Client: How do you cover the greasy parts of a helical surface without stranding the charged groups among them? That is the problem at this site on a phage protein from Streptomycetaceae, and my binder is a nanobody.

The target sequence is: MSLGTAHVSRALDVARDWKPPRDLPSERRSSFSIELARAQVWAGLMDDAFESLKAARRVAPQHTREHPWAREDTATLRRLKRADAEELTAFAAWIGAV

The starting nanobody is: QVQLVESGGGLVQAGGSLRLSCAASGSTSSILLIGWYRQAPGKQRELVAVIFSSGGTLYADSVEGRSTISSDNAKNTVYLQLSSLKPEDTAVYYCNALARGSGGYYYYEEYWGQGTQVTVSS

Backbone model:
Amino acid sequence: MSLGTAHVSRALDVARDWKPPRDLPSERRSSFSIELARAQVWAGLMDDAFESLKAARRVAPQHTREHPWAREDTATLRRLKRADAEELTAFAAWIGAV
Amino acid sequence: QVQLVESGGGLVQAGGSLRLSCAASGSTSSILLIGWYRQAPGKQRELVAVIFSSGGTLYADSVEGRSTISSDNAKNTVYLQLSSLKPEDTAVYYCNALARGSGGYYYYEEYWGQGTQVTVSS
């Protein structure tokens, strides 16, 4: 049983370090990071998932803000992180996750 | 629990093409991603391509431009189309699934198929 432990699939490791080509539209590059975050949440990798959501925002803030997966996963991360997580709380307010 | 069965391997001449299939069964709705890996004799297993449940894809540099990963969700099958094959592509190809485990939303498990041999002759 691996609840947020470091046994990360090799595919998730490679995807975390891979950057989409810069000549793709920013919405497509953001969507990659949003999709990666979804898989990371499902795998219990909460810190990695939040980094991926922040990457999506850096690339295409409006696209990320409007994306239902990004909002859902942000809300999930808030519920799972019981400790004070100031940055996550601010991100959740920004994306409209309750 | 997920079971994976690869097929489509075989002997092909350099420059040729093959389509590998990875048929998934069991708790397939819990799959987060499917990856193709390969292992040549005397080498470590290496990632080839990944498809996420959302449809996103990622390719290793060694096969970029020569491979396409895709899915047919109605058949619970993921395909790896290999083209412009070279002798160095000779390997056993494995599919791997990362899936949500039986311990709840925050547990994951990896499942591996038994592999399919691809041999590229010159």

Consultant: You weigh each mutation against the parent, the best design so far. Every structure and binding verdict here comes from computation rather than experiment. Numbering is sequential along each chain, with no antibody scheme.

Client: Is L32->N in CDR1, with F52->L in CDR2, a predicted upgrade?

Consultant: No, a downgrade. In the parent, binder L32 rests on target A39, and binder F52 on target F32 and L36. The variant has no reliable pose. Adding polarity and removing a ring could each weaken these nonpolar contacts.

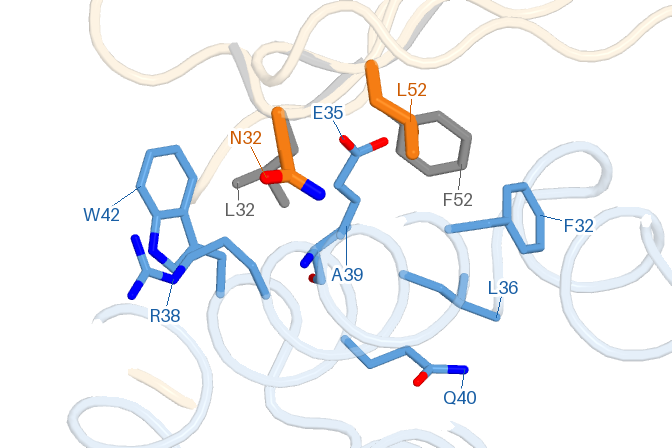
L32->N and F52->L overlaid on the parent's pose near target F32, L36 and A39, with old side chains gray, new ones orange and target residues blue. Throughout, dashed lines are the polar contacts of just the one model drawn; some don't hold up in repeat predictions, and the text doesn't count them.

Client: Any predicted binding penalty from Y108->F in CDR3?

Consultant: Yes, a penalty, and the pose becomes uncertain. Binder Y108 has no consistent hold on the target in this parent, so the contacts don't explain why losing its hydroxyl matters.

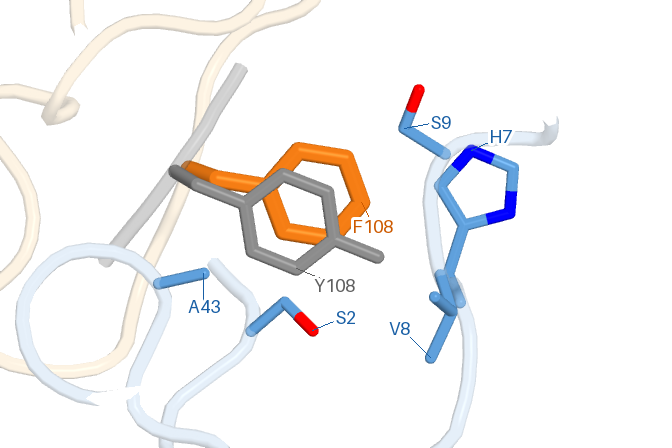
Y108->F overlaid on the parent's pose near target V8 and A43.

Client: True or false: S54->R in CDR2 is predicted to bind less tightly than the parent.

Consultant: False; far more tightly in the model. The serine hydrogen-bonds to target E35. Arginine makes a backbone hydrogen bond there and also reaches target W69. Binder G55 gains a backbone bond to E35, while binder R100 and Y106 pick up target W42 and M46. Despite the opposite charges, no salt bridge appears, so I suspect reach and better loop seating. This becomes the parent.

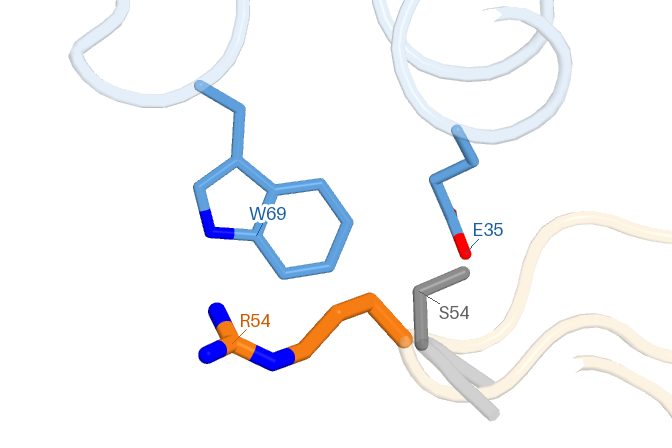
S54->R with target E35 and W69.

Client: Is the predicted effect of F52->K on affinity positive, negative or null?

Consultant: Strongly negative. The CDR2 ring lies against target F32, E35, L36 and A39; with lysine, no dependable pose emerges. Burying a charge in this largely hydrophobic patch probably costs more than E35 could repay.

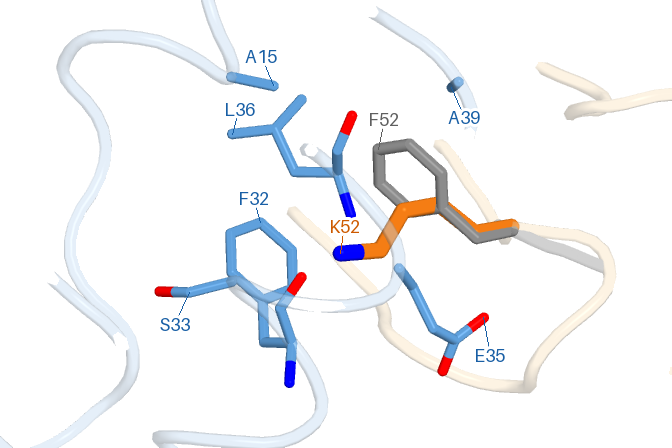
F52->K overlaid on the parent's pose near target F32, E35, L36 and A39.

Client: Tell me what Y105->P in CDR3 does to predicted affinity.

Consultant: Leaves it about unchanged. Tyrosine touches target W42, while proline has no lasting contact, suggesting that the ring contributes little in this parent. The tyrosine stays.

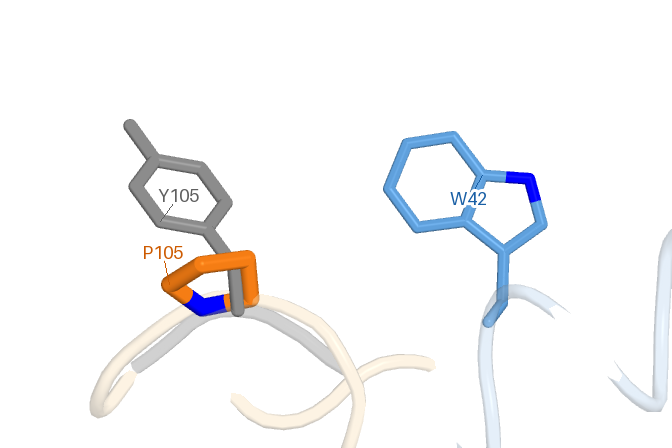
Y105->P beside target W42.

Client: Is L58->F in CDR2, with R100->K in CDR3, an upgrade?

Consultant: No, more of a predicted sidegrade. Phenylalanine keeps leucine's contacts with target V14, A15, W18 and F32 and adds A11. Lysine lies against target W42 as arginine does. Both may be neutral, or they may cancel; neither is kept.

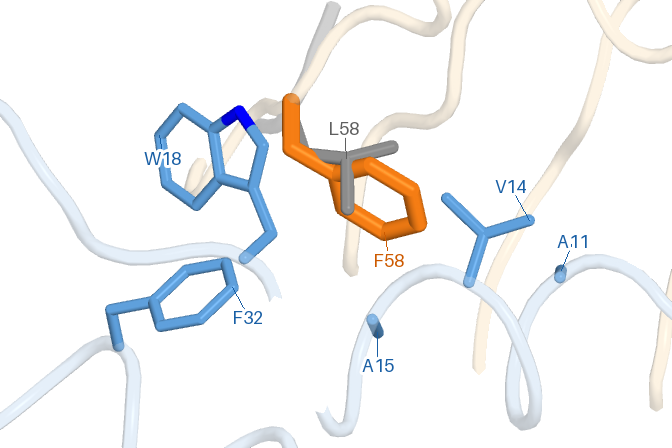
L58->F with target A11, V14, A15, W18 and F32.

Client: Any penalty from R54->Y with Y59->E, both in CDR2?

Consultant: Yes, a large predicted one, with no trustworthy pose. In the parent, binder R54 engages target E35 and W69, and binder Y59 makes a backbone hydrogen bond to target W18. Trading a flexible cation for a ring while adding an acid may unsettle the loop, but I can't divide the blame.

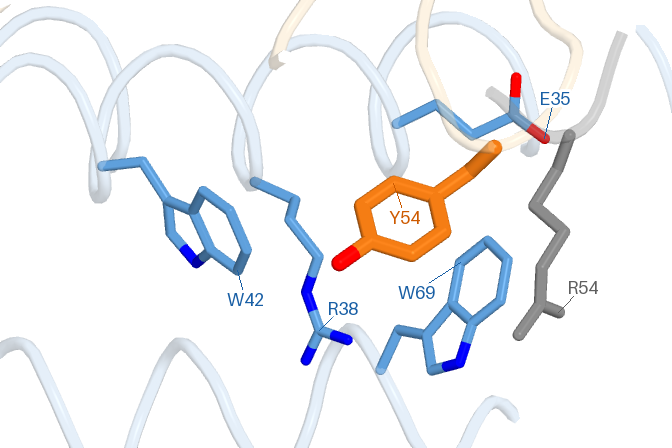
R54->Y near target E35, R38, W42 and W69.

Client: True or false: F52->L with L58->A binds less tightly than the parent.

Consultant: True, as modelled. Both CDR2 side chains shrink: position 52 loses target A39, and position 58 loses target V14. Binder G55's bond to target E35 goes too. New contacts elsewhere, including binder Y105's hydrogen bond to target T76, apparently cannot offset the thinner packing.

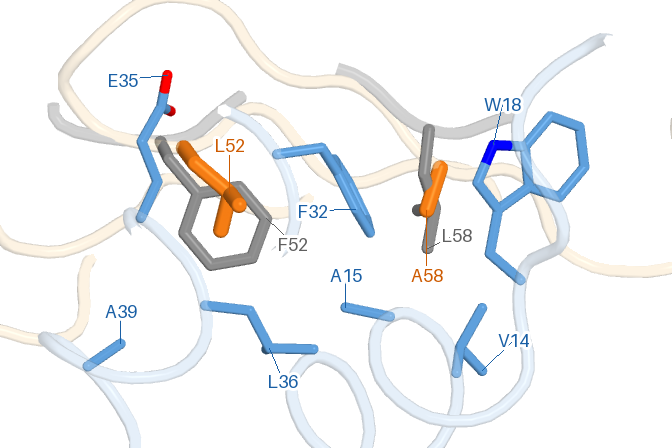
F52->L and L58->A with target V14, W18, F32, L36 and A39.

Client: Is the effect of G56->V in CDR2 positive, negative or null?

Consultant: Sharply negative for predicted affinity. Valine touches target S31, F32 and E35, but the backbone hydrogen bonds from binder positions 55 and 56 to E35 disappear. Its branched side chain probably disturbs the turn that presents them.

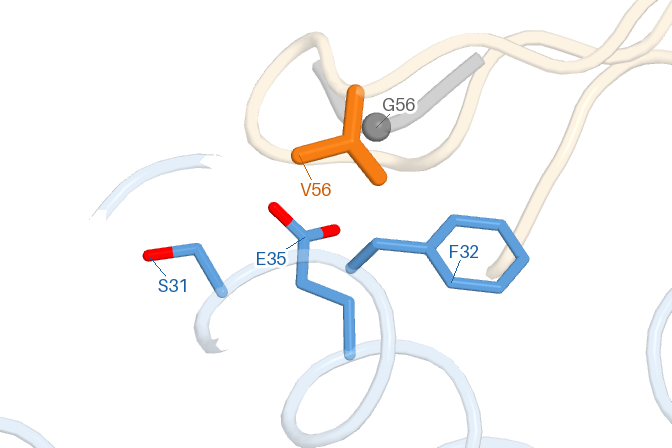
G56->V with target S31, F32 and E35.

Client: Tell me what L33->T in CDR1 does to affinity.

Consultant: Lowers it greatly in the prediction, leaving the pose unresolved. Leucine sits against target A11 and L12. Threonine, shorter and polar, is presumably a poor cover for those nonpolar side chains.

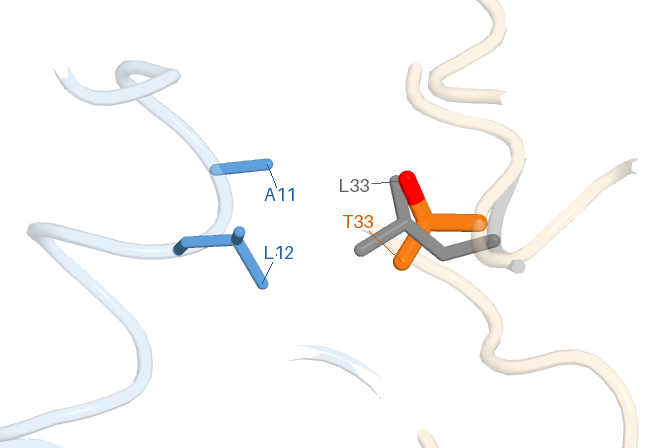
L33->T with target A11 and L12.

Client: Is R54->W an upgrade?

Consultant: No, a steep predicted downgrade, with no convincing pose to replace arginine's contacts with target E35 and W69. Together with the tyrosine variant, this suggests that the CDR2 position suits a slender, flexible side chain better than a bulky ring.

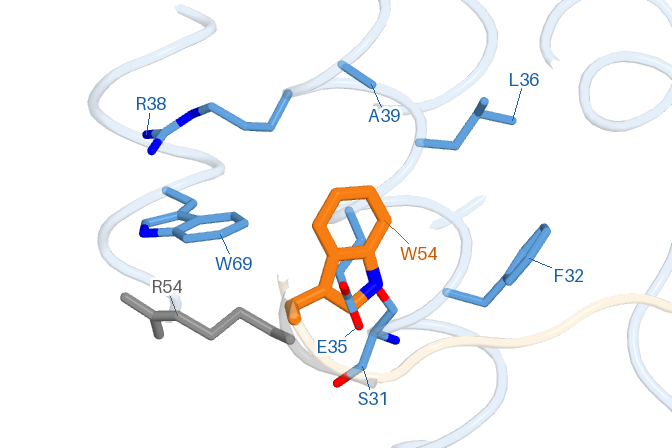
R54->W overlaid on the parent's pose near target E35, R38 and W69.

Client: Any penalty from L58->F with Y106->G in CDR3?

Consultant: None; it's a predicted bonus. Binder F58 again adds target A11. Position 106 gives up tyrosine's packing on target G44 and M46 for a backbone-to-backbone hydrogen bond with target W42. Glycine may let the loop come closer, although neither mutation is tested alone. Both enter the parent.

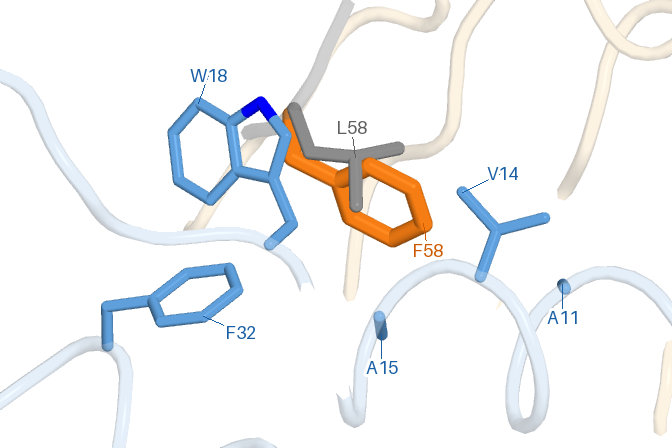
L58->F against target A11, V14, A15, W18 and F32.

Client: True or false: on this parent, Y105->P binds less tightly.

Consultant: False; it is predicted to bind more tightly. Tyrosine here touches target V41, W42, T76 and L80; proline keeps only W42 and T76. However, binder G106 gains a backbone bond with target V41, and binder L32 reaches target R38. Proline may shape the loop usefully beside the new glycine, which would explain its earlier neutrality. It is carried forward.

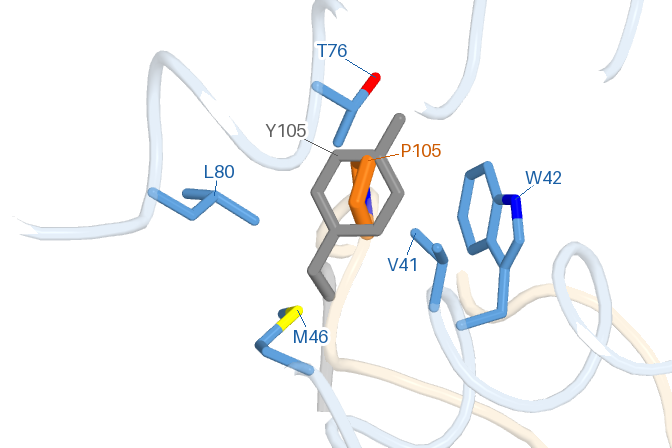
Y105->P with target V41, W42, T76 and L80.

Client: Is the predicted effect of G56->D positive, negative or null?

Consultant: Essentially null. Aspartate preserves the backbone bond to target E35 and packs against it and target F32. That packing may balance the repulsion between the neighboring acids. So this CDR2 turn can accept a side chain, though the parent keeps glycine.

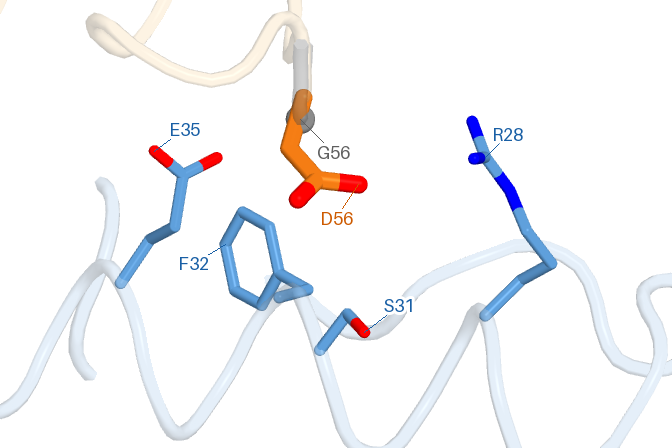
G56->D near target R28, S31, F32 and E35.

Client: Tell me what T57->R in CDR2 does to affinity.

Consultant: Leaves it much the same in the model. Threonine and arginine both only graze target W18 and F32, so the added length and charge seem to find no partner. Threonine stays.

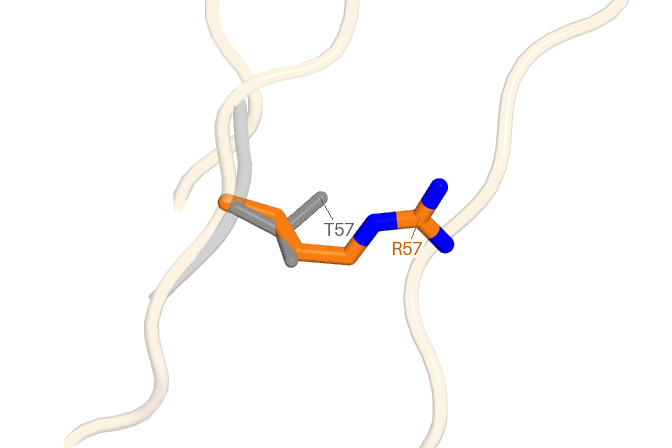
T57->R, with no target residue close enough to draw.

Client: Is L33->I in CDR1, with G55->R in CDR2, an upgrade?

Consultant: No, a major predicted downgrade. Isoleucine packs on target L12 and A39, which leucine now only brushes. But arginine scarcely meets target E35, and glycine's backbone bond to it is lost. I suspect that loss, though the mutations aren't separated.

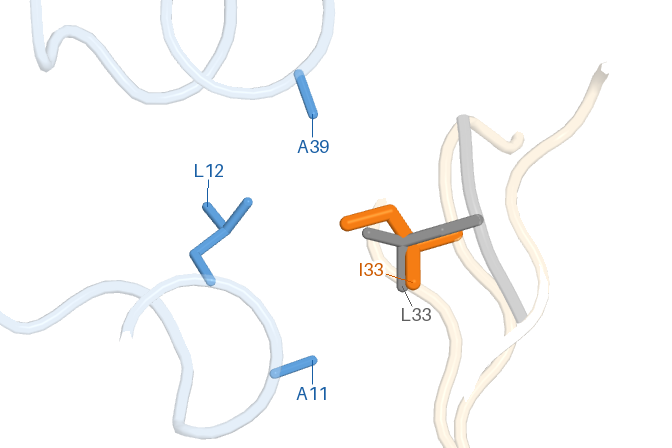
L33->I with target A11, L12 and A39.

Client: Any penalty from G56->K?

Consultant: Yes, a heavy predicted one. Lysine lies against target W18 and F32, and the backbone bond to target E35 disappears. Binder F52 also trades target F32 for A15. Valine loses that same bond while aspartate keeps it, so backbone geometry seems to matter more here than charge.

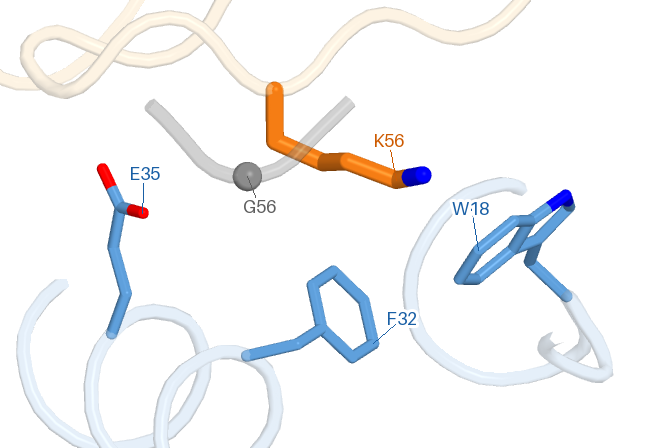
G56->K with target W18, F32 and E35.

Client: Which design comes out best, and what does this target want?

Consultant: The one combining S54->R, L58->F, Y105->P and Y106->G. It has a confidently modelled interface and is predicted to bind far better than the start.

Its sequence is: QVQLVESGGGLVQAGGSLRLSCAASGSTSSILLIGWYRQAPGKQRELVAVIFSRGGTFYADSVEGRSTISSDNAKNTVYLQLSSLKPEDTAVYYCNALARGSGGPGYYEEYWGQGTQVTVSS

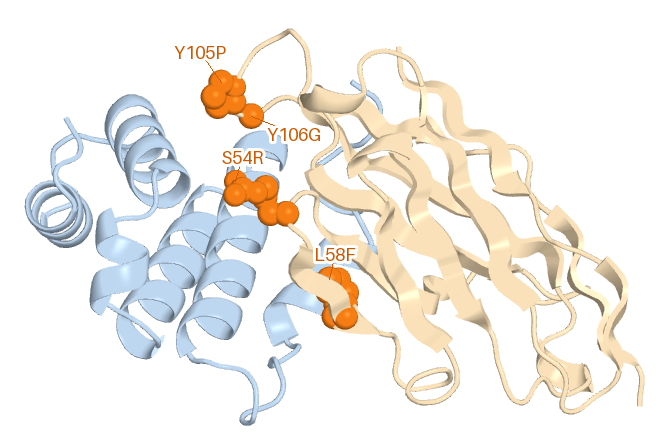
The final complex, with the target pale blue, the binder pale orange and side chains that differ from the start as orange spheres.

Consultant: The predictions favor substantial hydrophobic side chains in CDR2: binder F52 against target F32 and L36, and phenylalanine or leucine at binder 58 against target V14, A15 and W18. Leucines at binder 32 and 33 appear to suit the nonpolar surface facing CDR1.

For target E35, they favor backbone hydrogen bonds from binder R54, G55 and G56, with the arginine also reaching target W69. In CDR3, they favor P105 together with G106, whose backbone pairs with target V41 and W42, and they support keeping binder Y108.

On the binder, they argue against rings at 54, lysine at 52, threonine at 33, shrinking 52 and 58 together, and anything at 55 or 56 that costs the backbone its hold on target E35, even a side chain of complementary charge.